The target is the bacterial gliding motility lipoprotein GldH.

Target sequence: MQNKWCFLFIALGMLSCSKQAFFNKYVSLNNDKWAINQPVNFDVEVTDTITPASIFITVRNTNLYPYSNLYLIVNSYFNHTISQIDTLEYEMADPSGRWLGSGFAEVKENKLVFKTNTNFPKKGAYRFSISHANRANGSLKGDEFLIGLTDVGMRIEYKK

Starting minibinder: QWEELSLEERIESLQDFLRRVARGELPASKEEQVAEGRRQMARILAELGLSEEEAEEILDEFDAAMRAAQ

A model of the two together, with the target as the first chain:
Amino acid sequence: MQNKWCFLFIALGMLSCSKQAFFNKYVSLNNDKWAINQPVNFDVEVTDTITPASIFITVRNTNLYPYSNLYLIVNSYFNHTISQIDTLEYEMADPSGRWLGSGFAEVKENKLVFKTNTNFPKKGAYRFSISHANRANGSLKGDEFLIGLTDVGMRIEYKK
Amino acid sequence: QWEELSLEERIESLQDFLRRVARGELPASKEEQVAEGRRQMARILAELGLSEEEAEEILDEFDAAMRAAQ
């Protein structure tokens, strides 16, 4: 029995081989949980400091995600030395509670802007270490485990 | 700040969805999410130039997969 899914998957795979991004990776979260003390890391080797780049954090959520927003901390390292720390807030749902991400069923893909049209300052090895910072109302600490997220990724596109 | 997916990214998202279906790893979805997903899949198929007949066969598979996941 020939499954139409298999044919479509192969055809789509051929189209995806024409890369549109310099960097595009995901880290899967075990059991759809993100521990506050377990950042996800993206290691990027940069050789082009002339062409402006945009950097996105990509996140996949399910209906079990409990908040309308997502708070992230990004620790950016250059050659193993911390160079920048960013605290970020993103909307995940609109005021009516509908997910803003795109998807074909429950799982939604979110493309979150981290940096736009800016140059890497130096050639070399970068690490972007991303942690969540969501917390229950009234809590002084973030949630130990943030549920309802299946993957956290990073995508880097050069402007050209 | 939030950015919409390009066609390439929507294709990659569709591939991820198909992998989840193939593995039986698709969580139950709300009716409105299924309806929106069906429309988005139809849009991608049209952008790829599939005939009406080819697209409908694939959308029938989508409908069946969503019923099984409910």

Every structure and every change in binding described here is a computed prediction rather than a measurement.

The first variant is A28H+M41Y. In the starting design, the binder's loop residue Ala28 grazes target Glu106, while Met41, in helix 2, rests against target Trp5 and Phe104. The pair may render the binder far less potent in predicted binding than the start. No reliable pose emerges. Two bulkier rings might crowd the interface, but neither can be singled out, and the starting design remains the current lead.

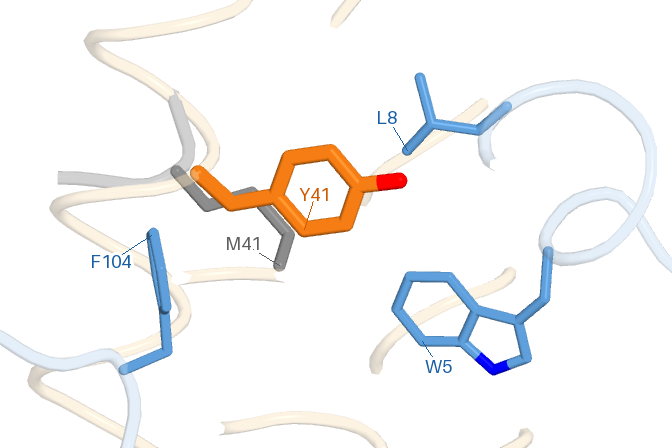
M41Y overlaid on the earlier pose, with the old side chain gray, the new one orange, and target Trp5, Leu8 and Phe104 blue. In every panel, a dashed line is a polar contact in that particular model; a bond that most other predictions lack is treated as absent in the text.

In E8R+F62M, helix 1 gives up Glu8, which touches target Gln20 and forms a salt bridge with Arg155, and helix 3 gives up Phe62, which contacts target Trp5. Modelled with the target, this variant is seemingly a far weaker binder than the current lead. Its placement is uncertain. Repulsion between the new arginine and target Arg155 is plausible, though the lost aromatic ring may also matter.

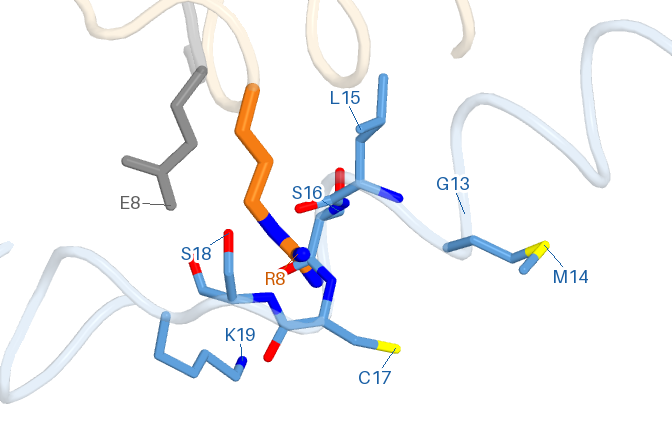
E8R overlaid on the earlier pose, beside target Gly13 through Lys19.

The binder is next changed by E3P+Q40M. Its loop residue Glu3 contacts target Phe56 and Lys111, sharing a backbone hydrogen bond with the latter, and Gln40 in helix 2 lies against target Phe104. What follows for predicted binding is a large impairment. The complex cannot be modelled with confidence. Proline lacks an amide hydrogen and restricts the backbone, so it may disturb pairing with the target strand.

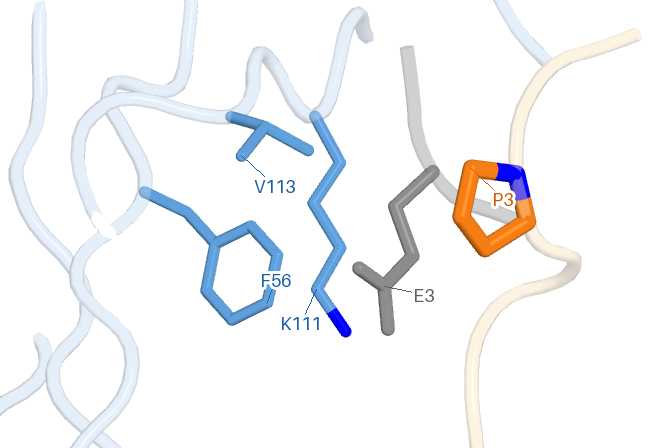
E3P with target Phe56, Lys111 and Val113.

E9K+R19A alters helix 1, where Glu9 forms salt bridges with target Lys111 and Arg155, despite nearby Glu157, and binder Arg19 leans on target Phe9. Next to the current lead, the variant is predicted to bind far worse. No dependable pose is found. A lysine facing two positive side chains probably costs more than target Glu157 could repay, and alanine offers Phe9 little surface.

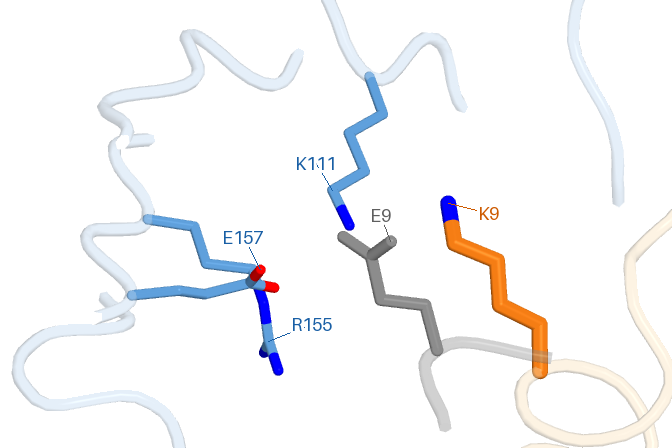
E9K with target Lys111, Arg155 and Glu157.

L5I+F62N replaces the binder's loop residue Leu5, which sits against target Glu109 and Lys111, and Phe62, a partner of target Trp5. These mutations may leave the binder far less potent in predicted binding than the current lead. The model settles on no clear arrangement. Small, polar asparagine seems a poor substitute for a hydrophobic ring, although isoleucine's branching near the backbone could contribute.

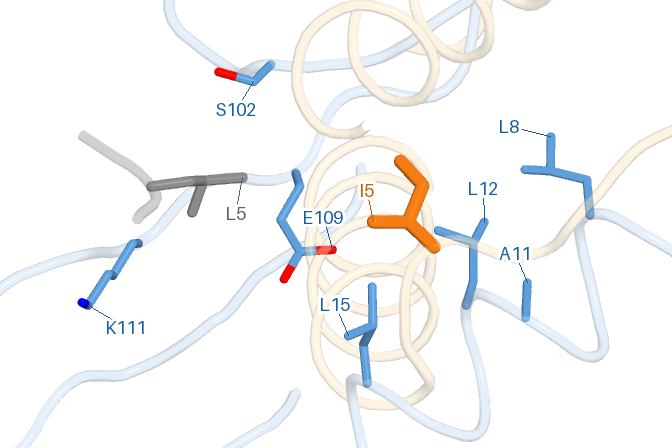
L5I overlaid on the earlier pose, with target residues including Ser102, Glu109 and Lys111.

E12D+S13Y changes neighbours in helix 1. Binder Glu12 hydrogen-bonds to target Asn24 and pairs with Arg155, whereas binder Ser13 hardly reaches target Phe104 and Glu109. In the modelled complex, the variant is seemingly a stronger binder, and it becomes the current lead.

Tyr13 now lies against target Gly103 and Phe104 and hydrogen-bonds to the backbone of Phe104, Ala105 and Val107. Binder Asp12 keeps the Asn24 bond but loses the salt bridge. The pose shifts, adding packing along helix 1 while the binder's N-terminus loses its backbone bonds to the target. Tyrosine probably suits this target loop because it offers both a broad ring and a hydroxyl, though the two mutations are not tested separately.

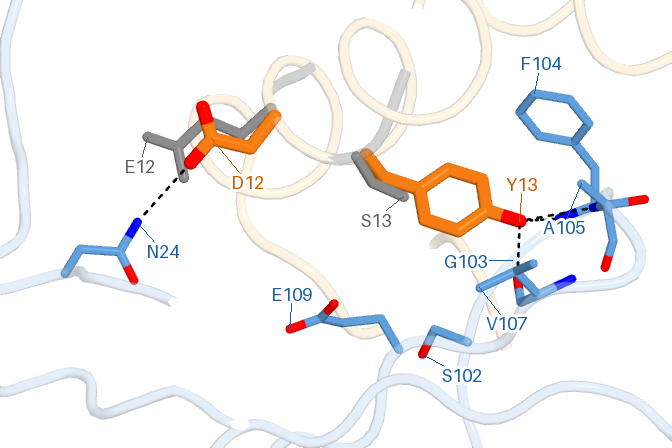
E12D+S13Y with target residues including Asn24, Gly103, Phe104, Ala105 and Val107.

Helix 3 is changed by I58T+E61Y. In the new lead, Ile58 contacts target Phe7, while Glu61 touches target Phe7 and Leu8 and forms a salt bridge with Lys4. The predicted consequence is severely impaired binding. With no trustworthy pose, one can only suspect that losing both hydrophobic surface and a charge pair loosens the hold on the target helix.

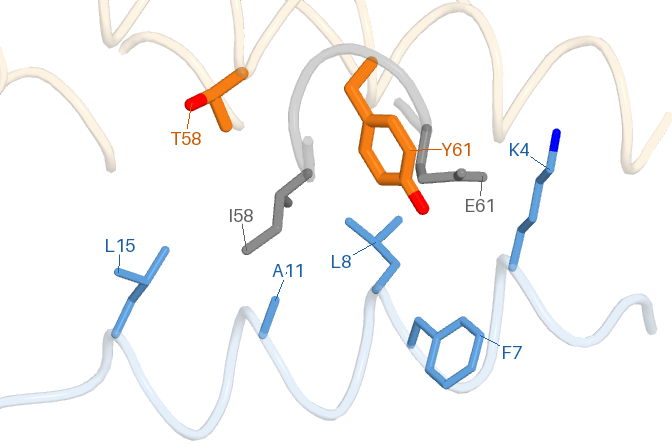
I58T+E61Y with target Lys4, Phe7, Leu8, Ala11 and Leu15.

S6A+E61G removes that same glutamate side chain and trims the binder's loop residue Ser6, which brushes target Gln20 and Arg155. Compared with the current lead, the variant is expected to bind worse. Ala6 only skims target Arg155, and Gly61 only skims target Leu8. Glycine gives up side-chain contacts and tends to destabilize helices, making it the likelier cause.

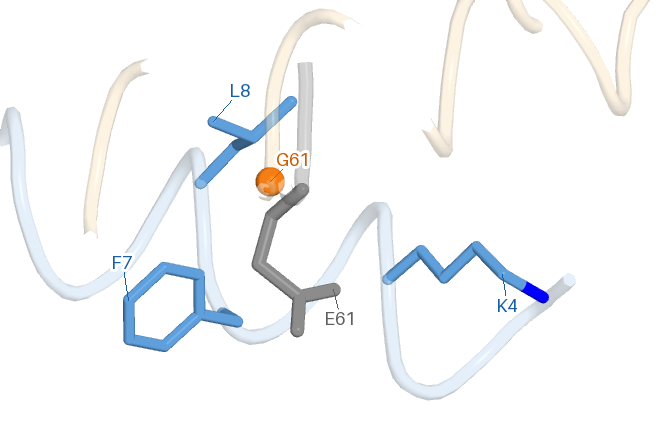
E61G with target Lys4, Phe7 and Leu8.

A64E+A65I enlarges two alanines of helix 3, which touch target Lys4 and Trp5 respectively. The prediction is that this renders the binder far less potent than the current lead. Yet Glu64 gains a salt bridge to target Lys4, and Ile65 contacts target Lys4, Trp5 and Leu8. Elsewhere, binder Leu26, Lys30 and Ile58 lose packing, so the added bulk may be accommodated at the expense of the wider fit.

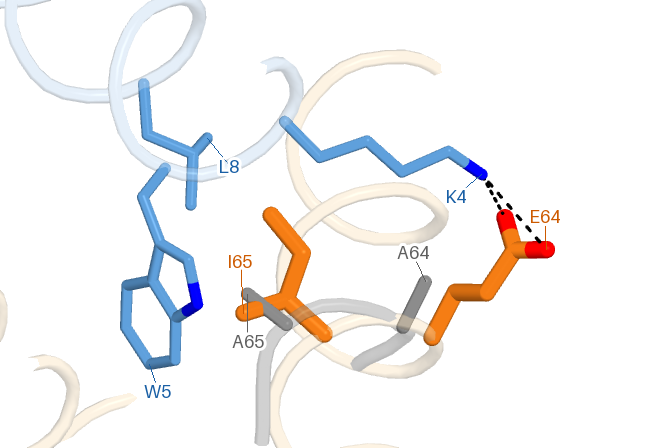
A64E+A65I with target Lys4, Trp5 and Leu8.

W2N+M41L replaces Trp2, which rests on target Gly103 from the binder's N-terminal loop, and Met41, now only in marginal contact with target Leu8 and Leu12. As modelled, this variant appears to be a stronger binder, and both mutations join the current lead.

Asn2 nestles against target Asn110 and hydrogen-bonds to it and to the backbone of Lys111. Binder Glu3 recovers its backbone bond with Lys111 and also contacts target Val113, while Leu41 scarcely meets target Leu12. A small polar residue may let the terminus settle along the target strand, although a contribution from Leu41 cannot be excluded.

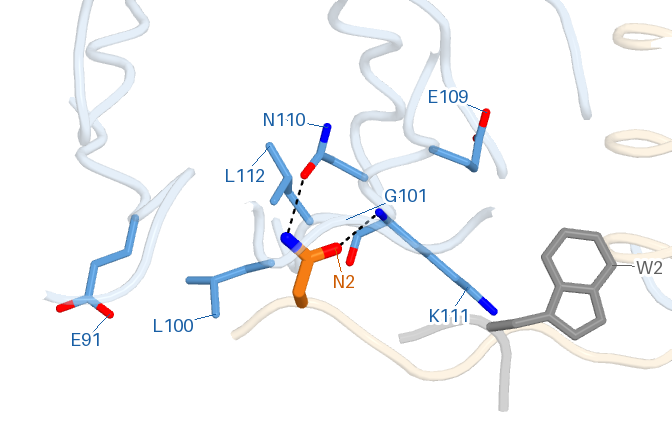
W2N, with the old binder overlaid on the new pose, near target residues including Asn110 and Lys111.

The binder is then changed by L50V+A64E. Its loop residue Leu50 grazes target Leu15, and Ala64 touches target Lys4. What follows for predicted binding is essentially no net effect, so the lead is kept. Val50 remains peripheral, and Glu64 again pairs with Lys4, an exposed charge pair perhaps worth little in water. The tolerance of A64E here points toward A65I as the problem in A64E+A65I.

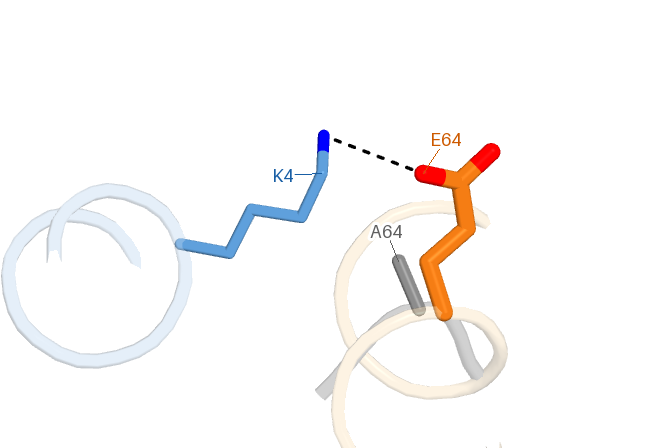
A64E with target Lys4.

Q1N+S29L alters two binder loop positions. Gln1 lightly touches target Tyr90 and Lys111 through Val113, while Ser29 has no consistent partner. Next to the current lead, the variant is predicted to bind about equally well, and it is not retained. Asn1 adds a backbone hydrogen bond with target Val113, and Leu29 remains unengaged. Packing gains and losses elsewhere may cancel out.

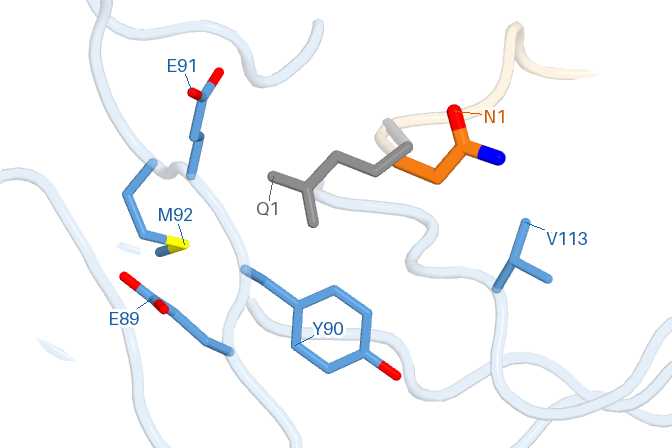
Q1N with target Glu89 through Met92 and Val113.

Q33D+A35Q falls in helix 2. Binder Gln33 contacts target Ala105 and hydrogen-bonds to the backbone of Glu106, whereas binder Ala35 makes no lasting target contact. The pair may make the binder far less potent in predicted binding than the current lead. Asp33 still touches Ala105 but loses the hydrogen bond, and Gln35 finds no partner. Aspartate is shorter than glutamine and its side chain cannot donate a hydrogen bond, which may explain the loss.

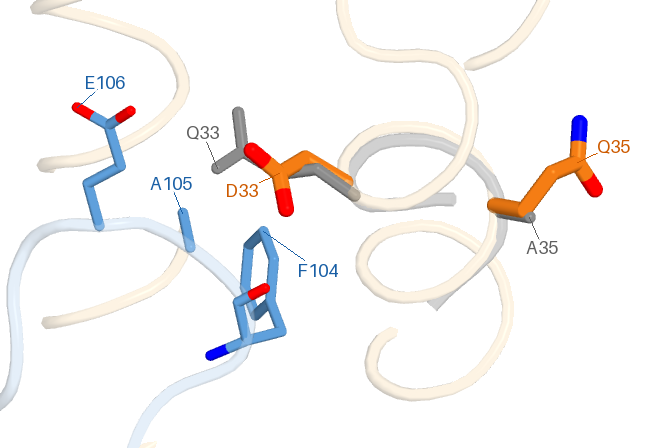
Q33D+A35Q with target Phe104, Ala105 and Glu106.

Q1N+Q33D replaces both the binder's loosely held Gln1 and Gln33, its link to the backbone of target Glu106. Modelled in the complex, the variant is seemingly a much weaker binder than the current lead. Asn1 touches target Tyr90 and bonds to the Val113 backbone, but Asp33 again lacks its hydrogen bond, and binder Lys30 loses its salt bridge with target Glu106. Since Q1N is tolerated alongside S29L, suspicion falls on Q33D.

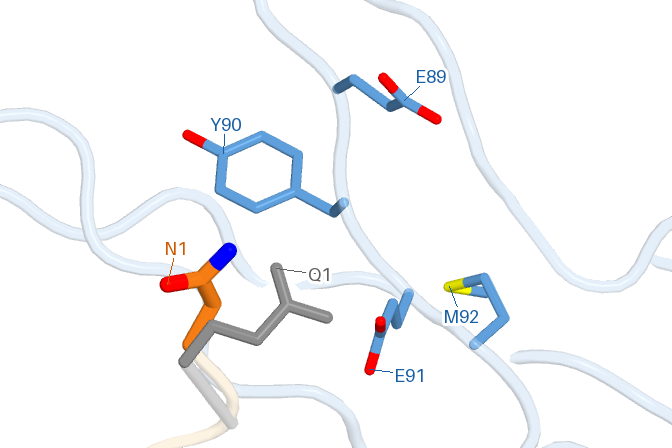
Q1N with target Glu89, Tyr90, Glu91 and Met92.

With Q33D+A65I, the binder changes at Gln33, facing target Ala105 and Glu106, and at Ala65, facing target Trp5. A large impairment follows in predicted binding. This time Asp33 hydrogen-bonds to target Asn63 and forms a salt bridge with Lys108, but the bond to the Glu106 backbone is still absent. Ile65 touches target Trp5, while binder Val21 and Ala22 lose contact with that ring. Either mutation could be responsible, and the new polar contacts apparently do not compensate.

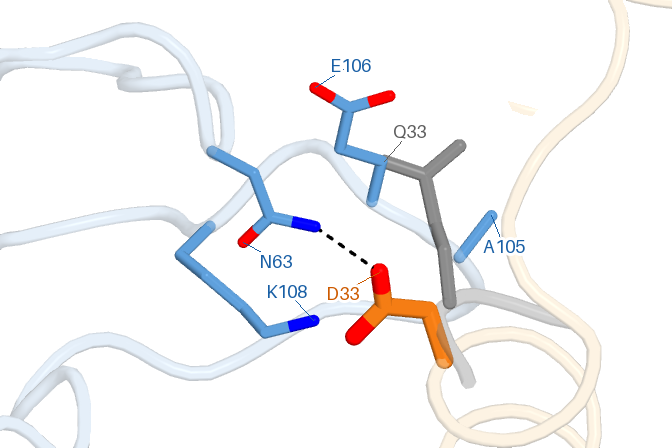
Q33D, with the old binder overlaid on the new pose, near target Asn63, Ala105, Glu106 and Lys108.

Q1R+N2S returns to the binder's N-terminus, where Gln1 skims the target and Asn2 bonds to target Asn110 and the Lys111 backbone. Against the current lead, the variant is computed to bind about equally well, and it is not adopted. Arg1 makes only glancing contacts, while Ser2 keeps the Lys111 bond alone. This suggests that the Asn110 contact is dispensable.

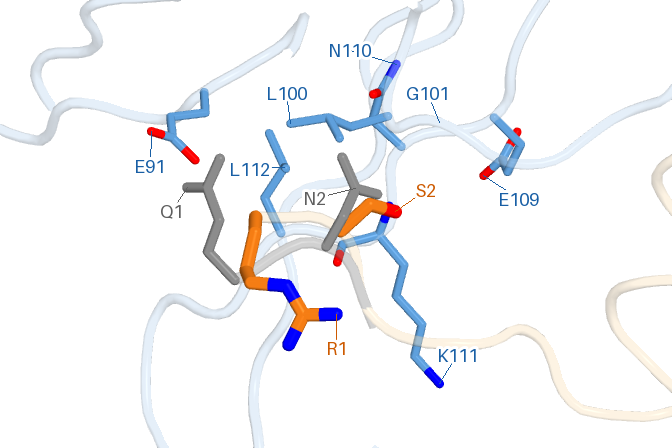
Q1R+N2S with target residues including Glu91, Asn110, Lys111 and Leu112.

E61Q+A68E modifies helix 3, where Glu61 now rests on target Phe7 and Ala68 has no stable target contact. These mutations may leave the binder about as potent in predicted binding as the current lead, which stays in place. Gln61 contacts target Phe7 and Leu8, and Glu68 pairs with target Lys4. Position 61 seems to need packing more than charge, and another salt bridge to Lys4 brings no evident benefit.

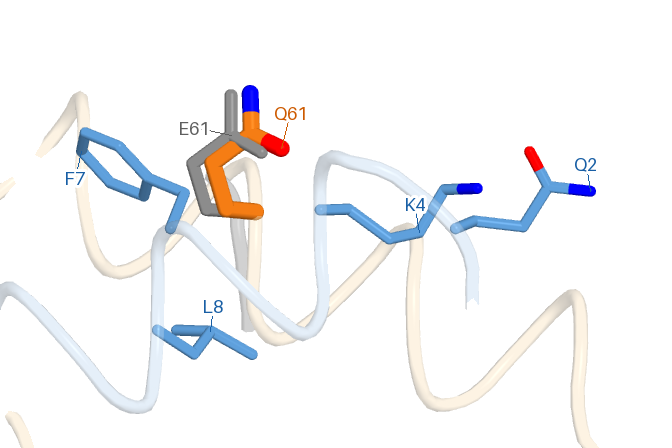
E61Q with target Gln2, Lys4, Phe7 and Leu8.

The best design overall carries W2N+E12D+S13Y+M41L. It is predicted to bind far better than the start, and its interface is modelled with confidence.

Final sequence: QNEELSLEERIDYLQDFLRRVARGELPASKEEQVAEGRRQLARILAELGLSEEEAEEILDEFDAAMRAAQ

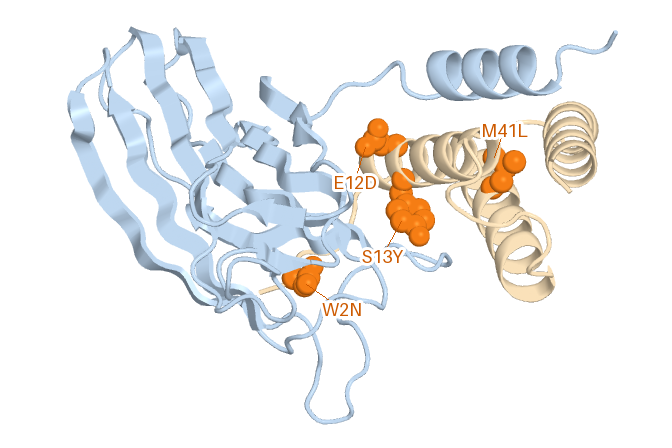
The whole final complex, with the target pale blue, the binder pale orange and the side chains of W2N+E12D+S13Y+M41L as orange spheres.

The predictions favor a binder that grips the target loop from Gly103 to Val107 through both packing and hydrogen bonds to its backbone. On the binder, this means tyrosine at position 13, an aromatic ring at 17 and a long, neutral hydrogen-bond donor such as glutamine at 33. They also favor a small polar residue, asparagine or serine, at binder position 2, with the backbone of Glu3 paired to target Lys111.

In the best model, helix 1 supplies complementary charges: Glu8 and Glu9 meet target Arg155, Glu9 also meets target Lys111, Asp12 and Asp16 meet target Arg60, and Arg20 meets target Asp151. The target's hydrophobic helix, including Trp5, Leu8 and Leu12, is covered by binder Leu14, Leu18, Phe62 and a compact Ala65.

Because the mutations come in pairs, individual warnings remain inferences. The predictions argue against positive charge at binder positions 8 and 9, proline at 3, aspartate at 33, glycine or tyrosine at 61, loss of the ring at 62 and branched bulk at 65. They show little reward for extra salt bridges to target Lys4, and favor new contacts that engage the target's backbone while preserving the surrounding packing.